# Substitution analysis of a minibinder against a bacterial mRNA interferase

The target is a bacterial mRNA interferase.

Target sequence: MNTPVPKPVRGDVFSARLDPTEGSEQAGTRPVVVVSRDSVNANSPVVVIVPVTDASNVKRTYPSHAFLPKGSGGLKVDSLAKTEQIRAIQVSRFIGYYGRLDSKALASIEEAIRITLALR

Starting minibinder: MSEEELRALHRLFPRIVPDVREVFVDGEDYPPGSPEWENLERRLNRFFRGLRKLAAGGSEEVRKEIRYIFEFFMDSLADAAERIERRRRAQ

None of these binders has been made or assayed; all structures and binding effects are predictions.

## 1. R42S and R49S

Incorporating R42S and R49S is predicted to reduce affinity sharply. In the starting design, both helix 3 arginines form salt bridges with target E22, and R49 also pairs with target E25. The mutant cannot be placed reliably on the target. Losing positive charge opposite this acidic patch is a likely cause, although neither substitution is assessed alone. The starting design remains the current lead.

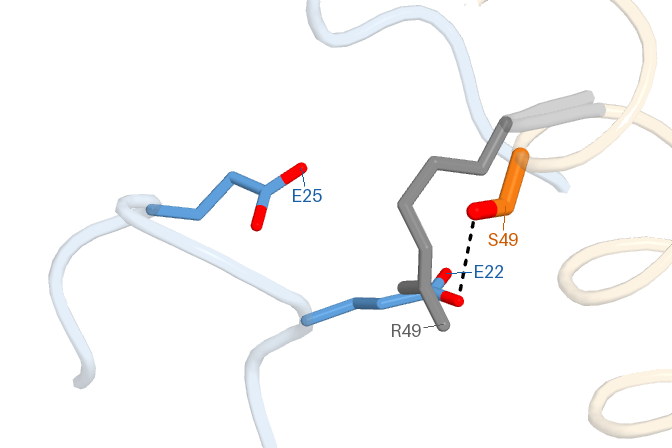
Binder R49S, with the old side chain in gray, the new one in orange, and target E22 and E25 in blue. Here and below, any dashes link polar atoms that lie close in one sampled model; some don't hold up in repeat predictions, and the text doesn't count them.

## 2. I66V

I66V is evaluated for its effect on binding, and the prediction is unfavorable. The helix 4 isoleucine rests against target L117, whereas valine, one carbon smaller, only grazes target L117 and L119. Binder L44 and R88 also lose their respective contacts with target V46 and N43. Valine probably underfills this hydrophobic site, and isoleucine stays.

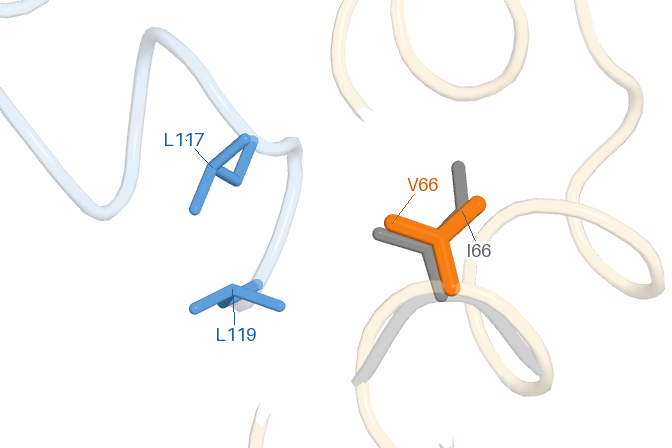
Binder I66V beside target L117 and L119.

## 3. R88Q

In this binder, R88Q reduces predicted binding. The arginine, near the end of helix 4, hydrogen-bonds to target N43. Glutamine makes no lasting contact, perhaps because it is too short, and the salt bridge from binder R46 to target E22 also disappears. The substitution is dropped.

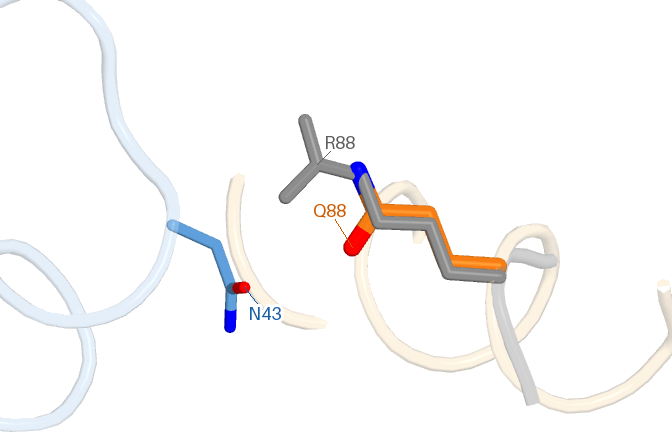
Binder R88Q with target N43.

## 4. F70P

F70P is a large predicted loss for binding. The phenylalanine lies against target L117 and L119, while the mutant has no dependable bound model. Proline removes the aromatic surface and, lacking a backbone amide hydrogen, probably distorts helix 4 as well. The current lead is unchanged.

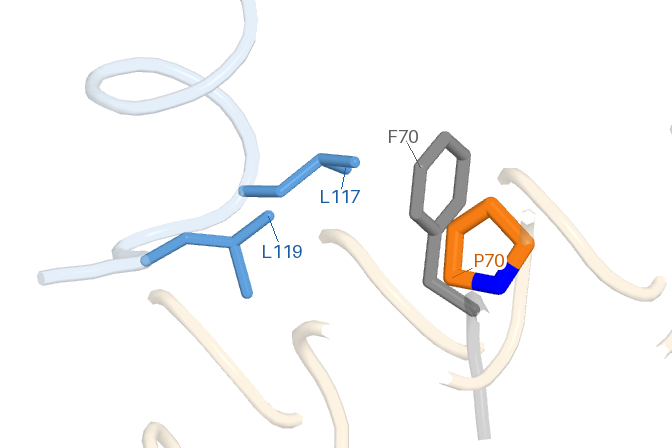
Binder F70P with target L117 and L119.

## 5. R52A

When R52A is introduced into the current lead, modelled binding is weakened. This helix 3 arginine hydrogen-bonds to the backbone of target E84 and lies along target E84 and T116. Alanine cannot make that bond and only brushes target T116 and L117, which plausibly explains the decline. Helix 2 contacts also change, with binder V23 leaving target P45 and V46. Arginine is retained.

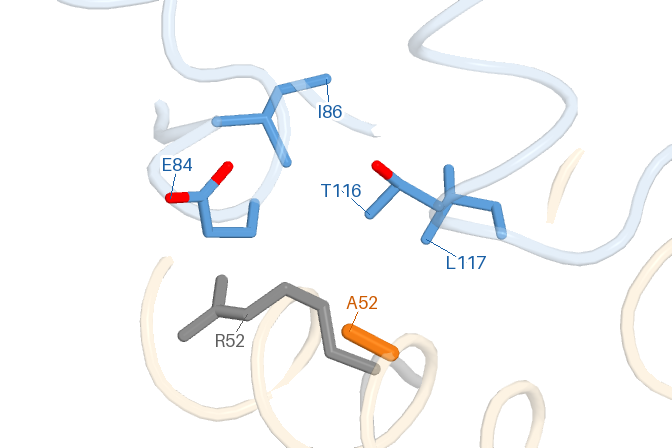
Binder R52A near target E84, I86, T116 and L117.

## 6. D75S

Incorporating D75S is expected to reduce affinity. The helix 4 aspartate forms a salt bridge with target R37, which the neutral serine scarcely reaches. This suggests that the site needs a negative charge more than a merely polar group. The current lead keeps its aspartate.

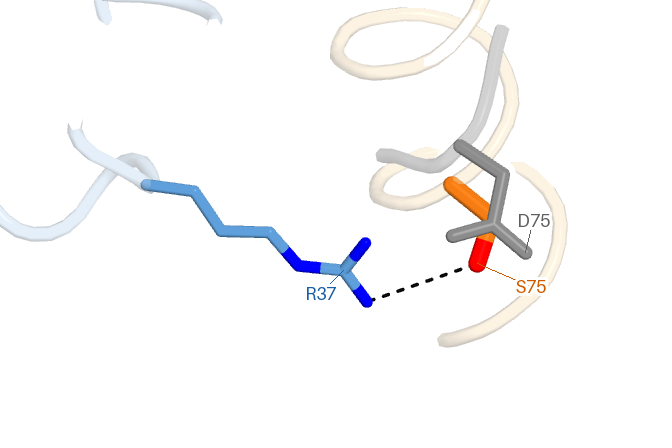
Binder D75S opposite target R37.

## 7. W37Q and R63W

W37Q and R63W are evaluated together, and the predicted effect on binding is strongly unfavorable. Binder W37 in helix 3 covers target P45, V46 and Q90, while binder R63 in helix 4 meets target A118. No convincing complex emerges for the mutant. The loss of a broad aromatic face, added bulk at position 63, or both could be responsible. Neither substitution is kept.

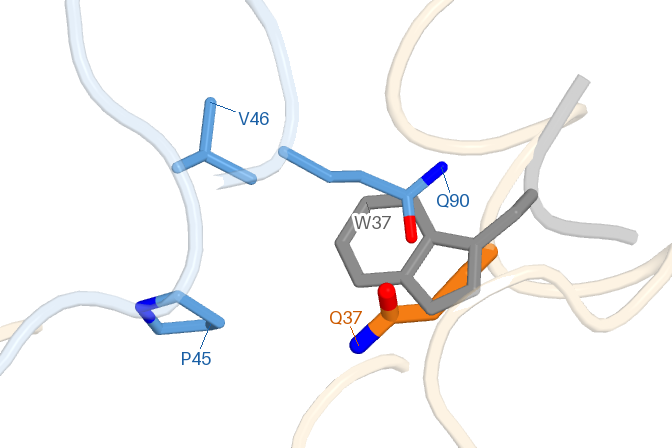
Binder W37Q with target P45, V46 and Q90.

## 8. L51E and R67M

In this binder, L51E with R67M greatly reduces computed binding. Binder L51 in helix 3 sits at the edge of target L117, and binder R67 in helix 4 contacts target L119 and hydrogen-bonds to its backbone. The mutant's placement is uncertain. A charge beside a hydrophobic patch may be costly, as may the lost bond, but the two effects are not separated. Both substitutions are discarded.

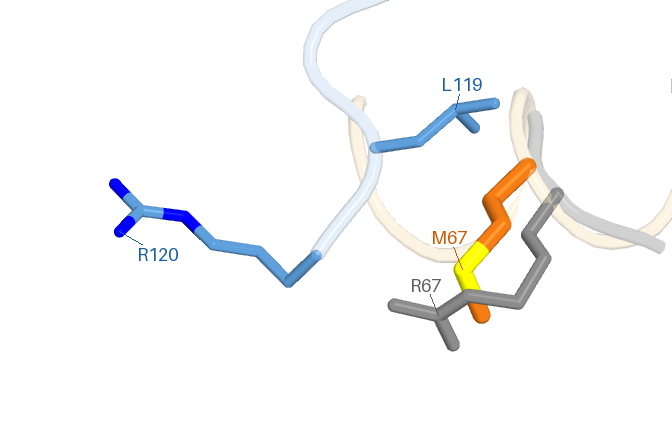
Binder R67M with target L119 and R120.

## 9. E71R and D75P

The combination of E71R and D75P is a severe loss for predicted binding. Both helix 4 acids face target R37, with E71 touching it lightly and D75 forming a salt bridge. The mutant yields no trustworthy binding mode. Arginine could repel target R37, while proline removes its charge partner and may kink the helix. The current lead stands.

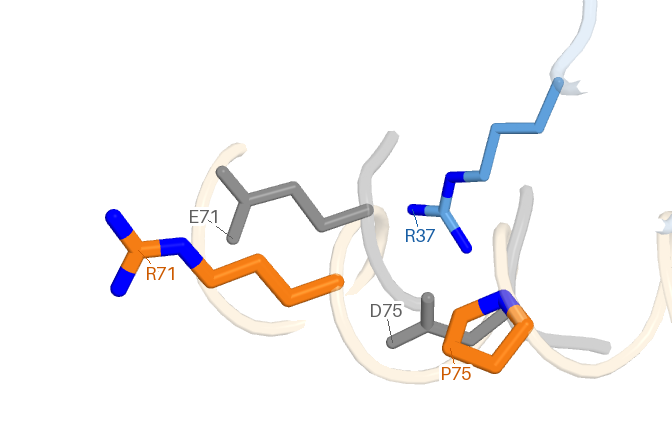
Binder E71R and D75P, laid onto the earlier design's pose, beside target R37.

## 10. R49Y

When R49Y is introduced into the current lead, binding is predicted to weaken. Salt bridges to target E22 and E25 give way to a simple contact between tyrosine and target E22. A few contacts form elsewhere, but binder V23 and F24 both lose target P45. As in mutant 1, removing positive charge here appears costly, and arginine stays.

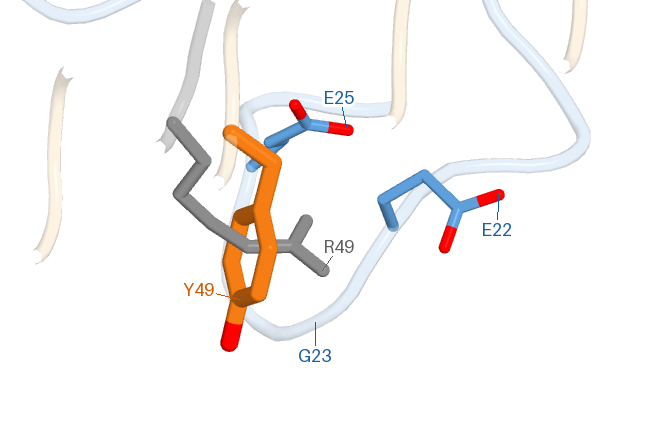
Binder R49Y near target E22, G23 and E25.

## 11. F70Y

Incorporating F70Y is predicted to boost affinity. Tyrosine preserves the ring's contacts with target L117 and L119 and, unlike proline, is compatible with a helix. Binder E71 gains a salt bridge with target R37, while binder M74 loses target S36. The added hydroxyl shows no hydrogen bond to the target, so the benefit may be indirect. This mutant becomes the current lead.

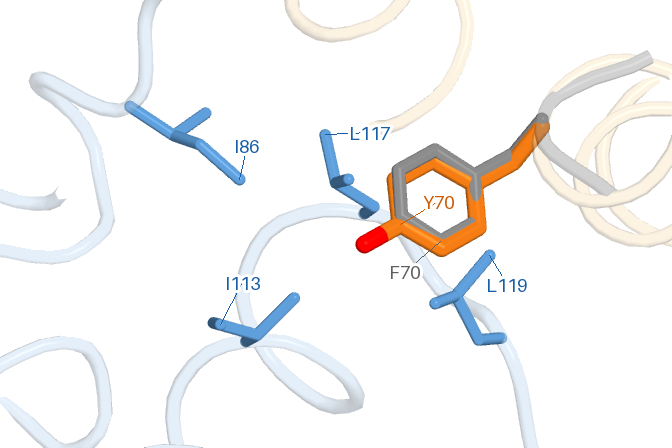
Binder F70Y among target I86, I113, L117 and L119.

## 12. L77M

L77M is evaluated for its effect on binding, and the computed verdict is unfavorable. The helix 4 leucine contacts target V40, and methionine extends to target V46 and V48 as well. These added contacts do not explain the decline, although ordering a more flexible side chain may carry a cost. Leucine is retained.

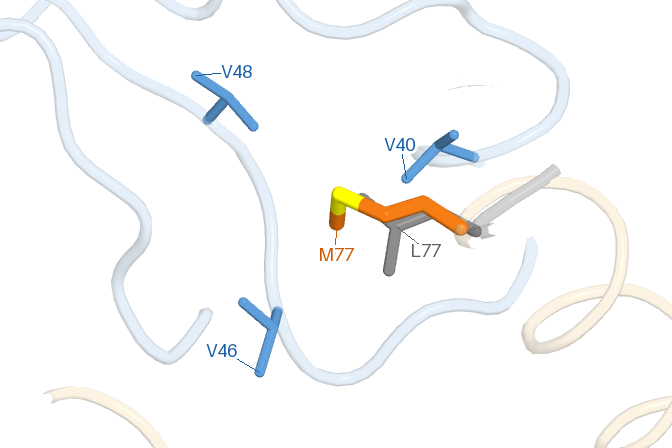
Binder L77M with target V40, V46 and V48.

## 13. I84L

In this binder, I84L boosts predicted binding. The isoleucine, late in helix 4, has no persistent target partner, whereas leucine lightly touches target N43 and P45. Binder R67 gains contact with target R120, and binder L44 loses target V46. These small changes explain little, and leucine's greater helix propensity may contribute. I84L joins F70Y in the current lead.

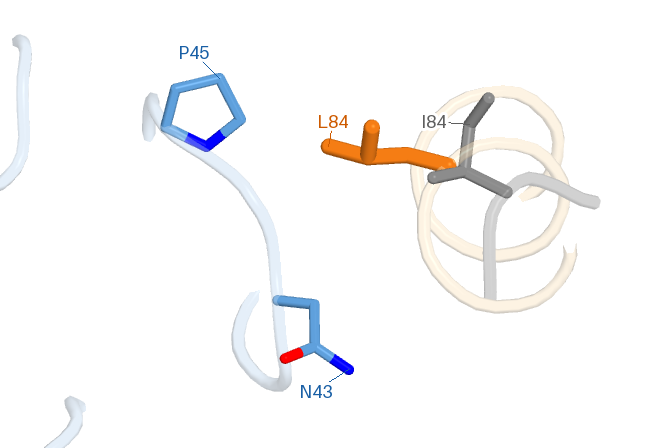
Binder I84L near target N43 and P45.

## 14. L77Y

L77Y is a large loss for modelled binding. Tyrosine keeps the contact with target V40 and adds hydrogen bonds to target S44 and the backbone of target V46. Although other contacts appear, binder V23, F24 and W37 lose target V46, P45 and Q90, respectively. Together with L77M, this suggests that side chains longer than leucine fit poorly here, even when they touch more of the target. The substitution is rejected.

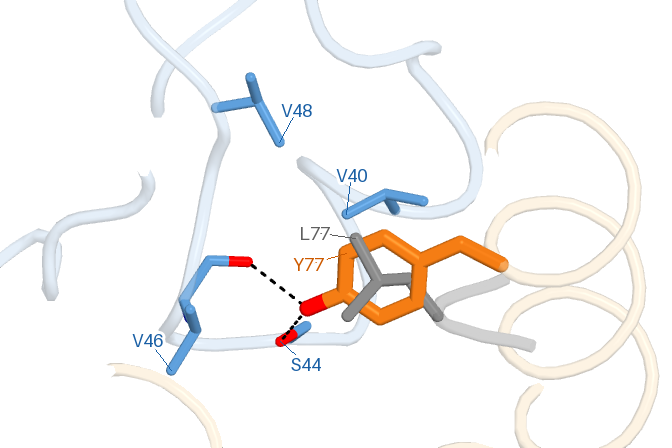
Binder L77Y among target V40, S44, V46 and V48.

## 15. R67L

When R67L is introduced into the current lead, predicted binding is left essentially unchanged. The arginine lies along target L119 and R120 and hydrogen-bonds to the latter's backbone, whereas leucine only skims target R114 and L117. Contacts shift nearby, and gains by binder I66 with target L117 and binder Y70 with target I86 may offset the losses. This tolerance hints that L51E is the more damaging part of mutant 8, though the replacement and background differ. The current lead keeps R67.

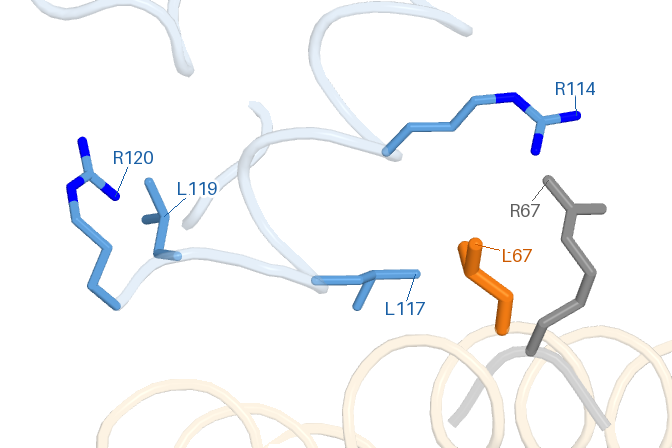
Binder R67L beside target R114, L117, L119 and R120.

## 16. V23I and D29Q

Incorporating V23I and D29Q is expected to boost affinity. Both lie in helix 2. Binder V23 touches target V46, but isoleucine holds no stable contact, and position 29 has none before or after. Elsewhere, binder A78 gains target S39 and V40, binder L44 trades target A88 for V46, and binder F24 loses target S44. A subtle repositioning may underlie the gain, which cannot be assigned to either substitution. Both are carried forward.

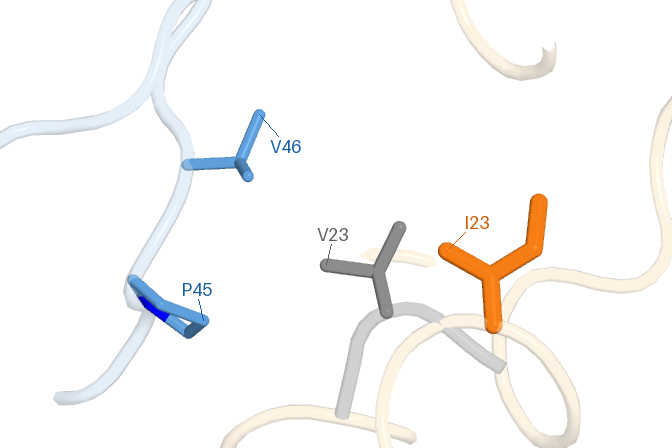
Binder V23I with target P45 and V46.

## The final design and the target's preferences

Mutant 16 is the best design overall. It carries V23I, D29Q, F70Y and I84L, has a confidently modelled interface, and is predicted to bind far better than the starting design.

Final sequence: MSEEELRALHRLFPRIVPDVREIFVDGEQYPPGSPEWENLERRLNRFFRGLRKLAAGGSEEVRKEIRYIYEFFMDSLADAAERLERRRRAQ

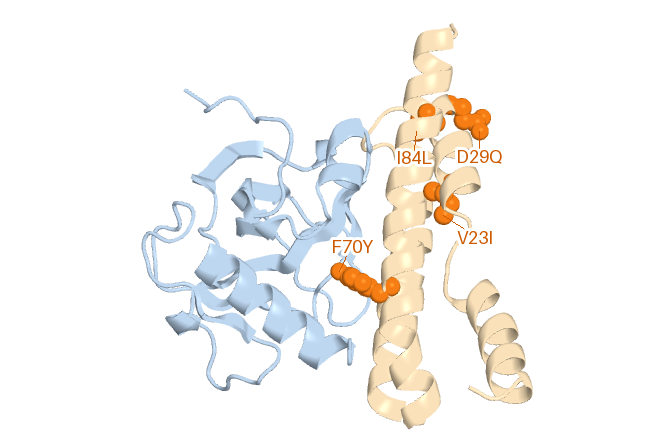
The final complex, with the target in pale blue, the binder in pale orange, and side chains that differ from the start as orange spheres.

The predictions favor a hydrophobic interface carried by binder helices 3 and 4. Aromatic residues span it: binder W37, with F24 from helix 2, covers target P45 and V46, binder F48 meets target V48, I86 and R87, and binder Y70 lies against target L117 and L119. Only position 70 among these is varied alone, and tyrosine fares best. At the aliphatic binder positions, isoleucine is preferred to valine at 66, and leucine to the alternatives tried at 77 and 84.

Around this core, the predictions favor complementary charges and long hydrogen-bond donors. These include aspartate at binder position 75, supported by E71, opposite target R37; arginines at binder positions 42 and 49 near target E22 and E25; and binder R52 reaching the backbone of target E84. Binder R49 and R88 outperform their replacements, although neither holds a steady contact in the final model. Binder position 67 accepts either arginine or leucine.

The predictions disfavor proline within helix 4, removal of the charge pairs, longer side chains at binder position 77 and, more tentatively, an acid at binder position 51 beside target L117.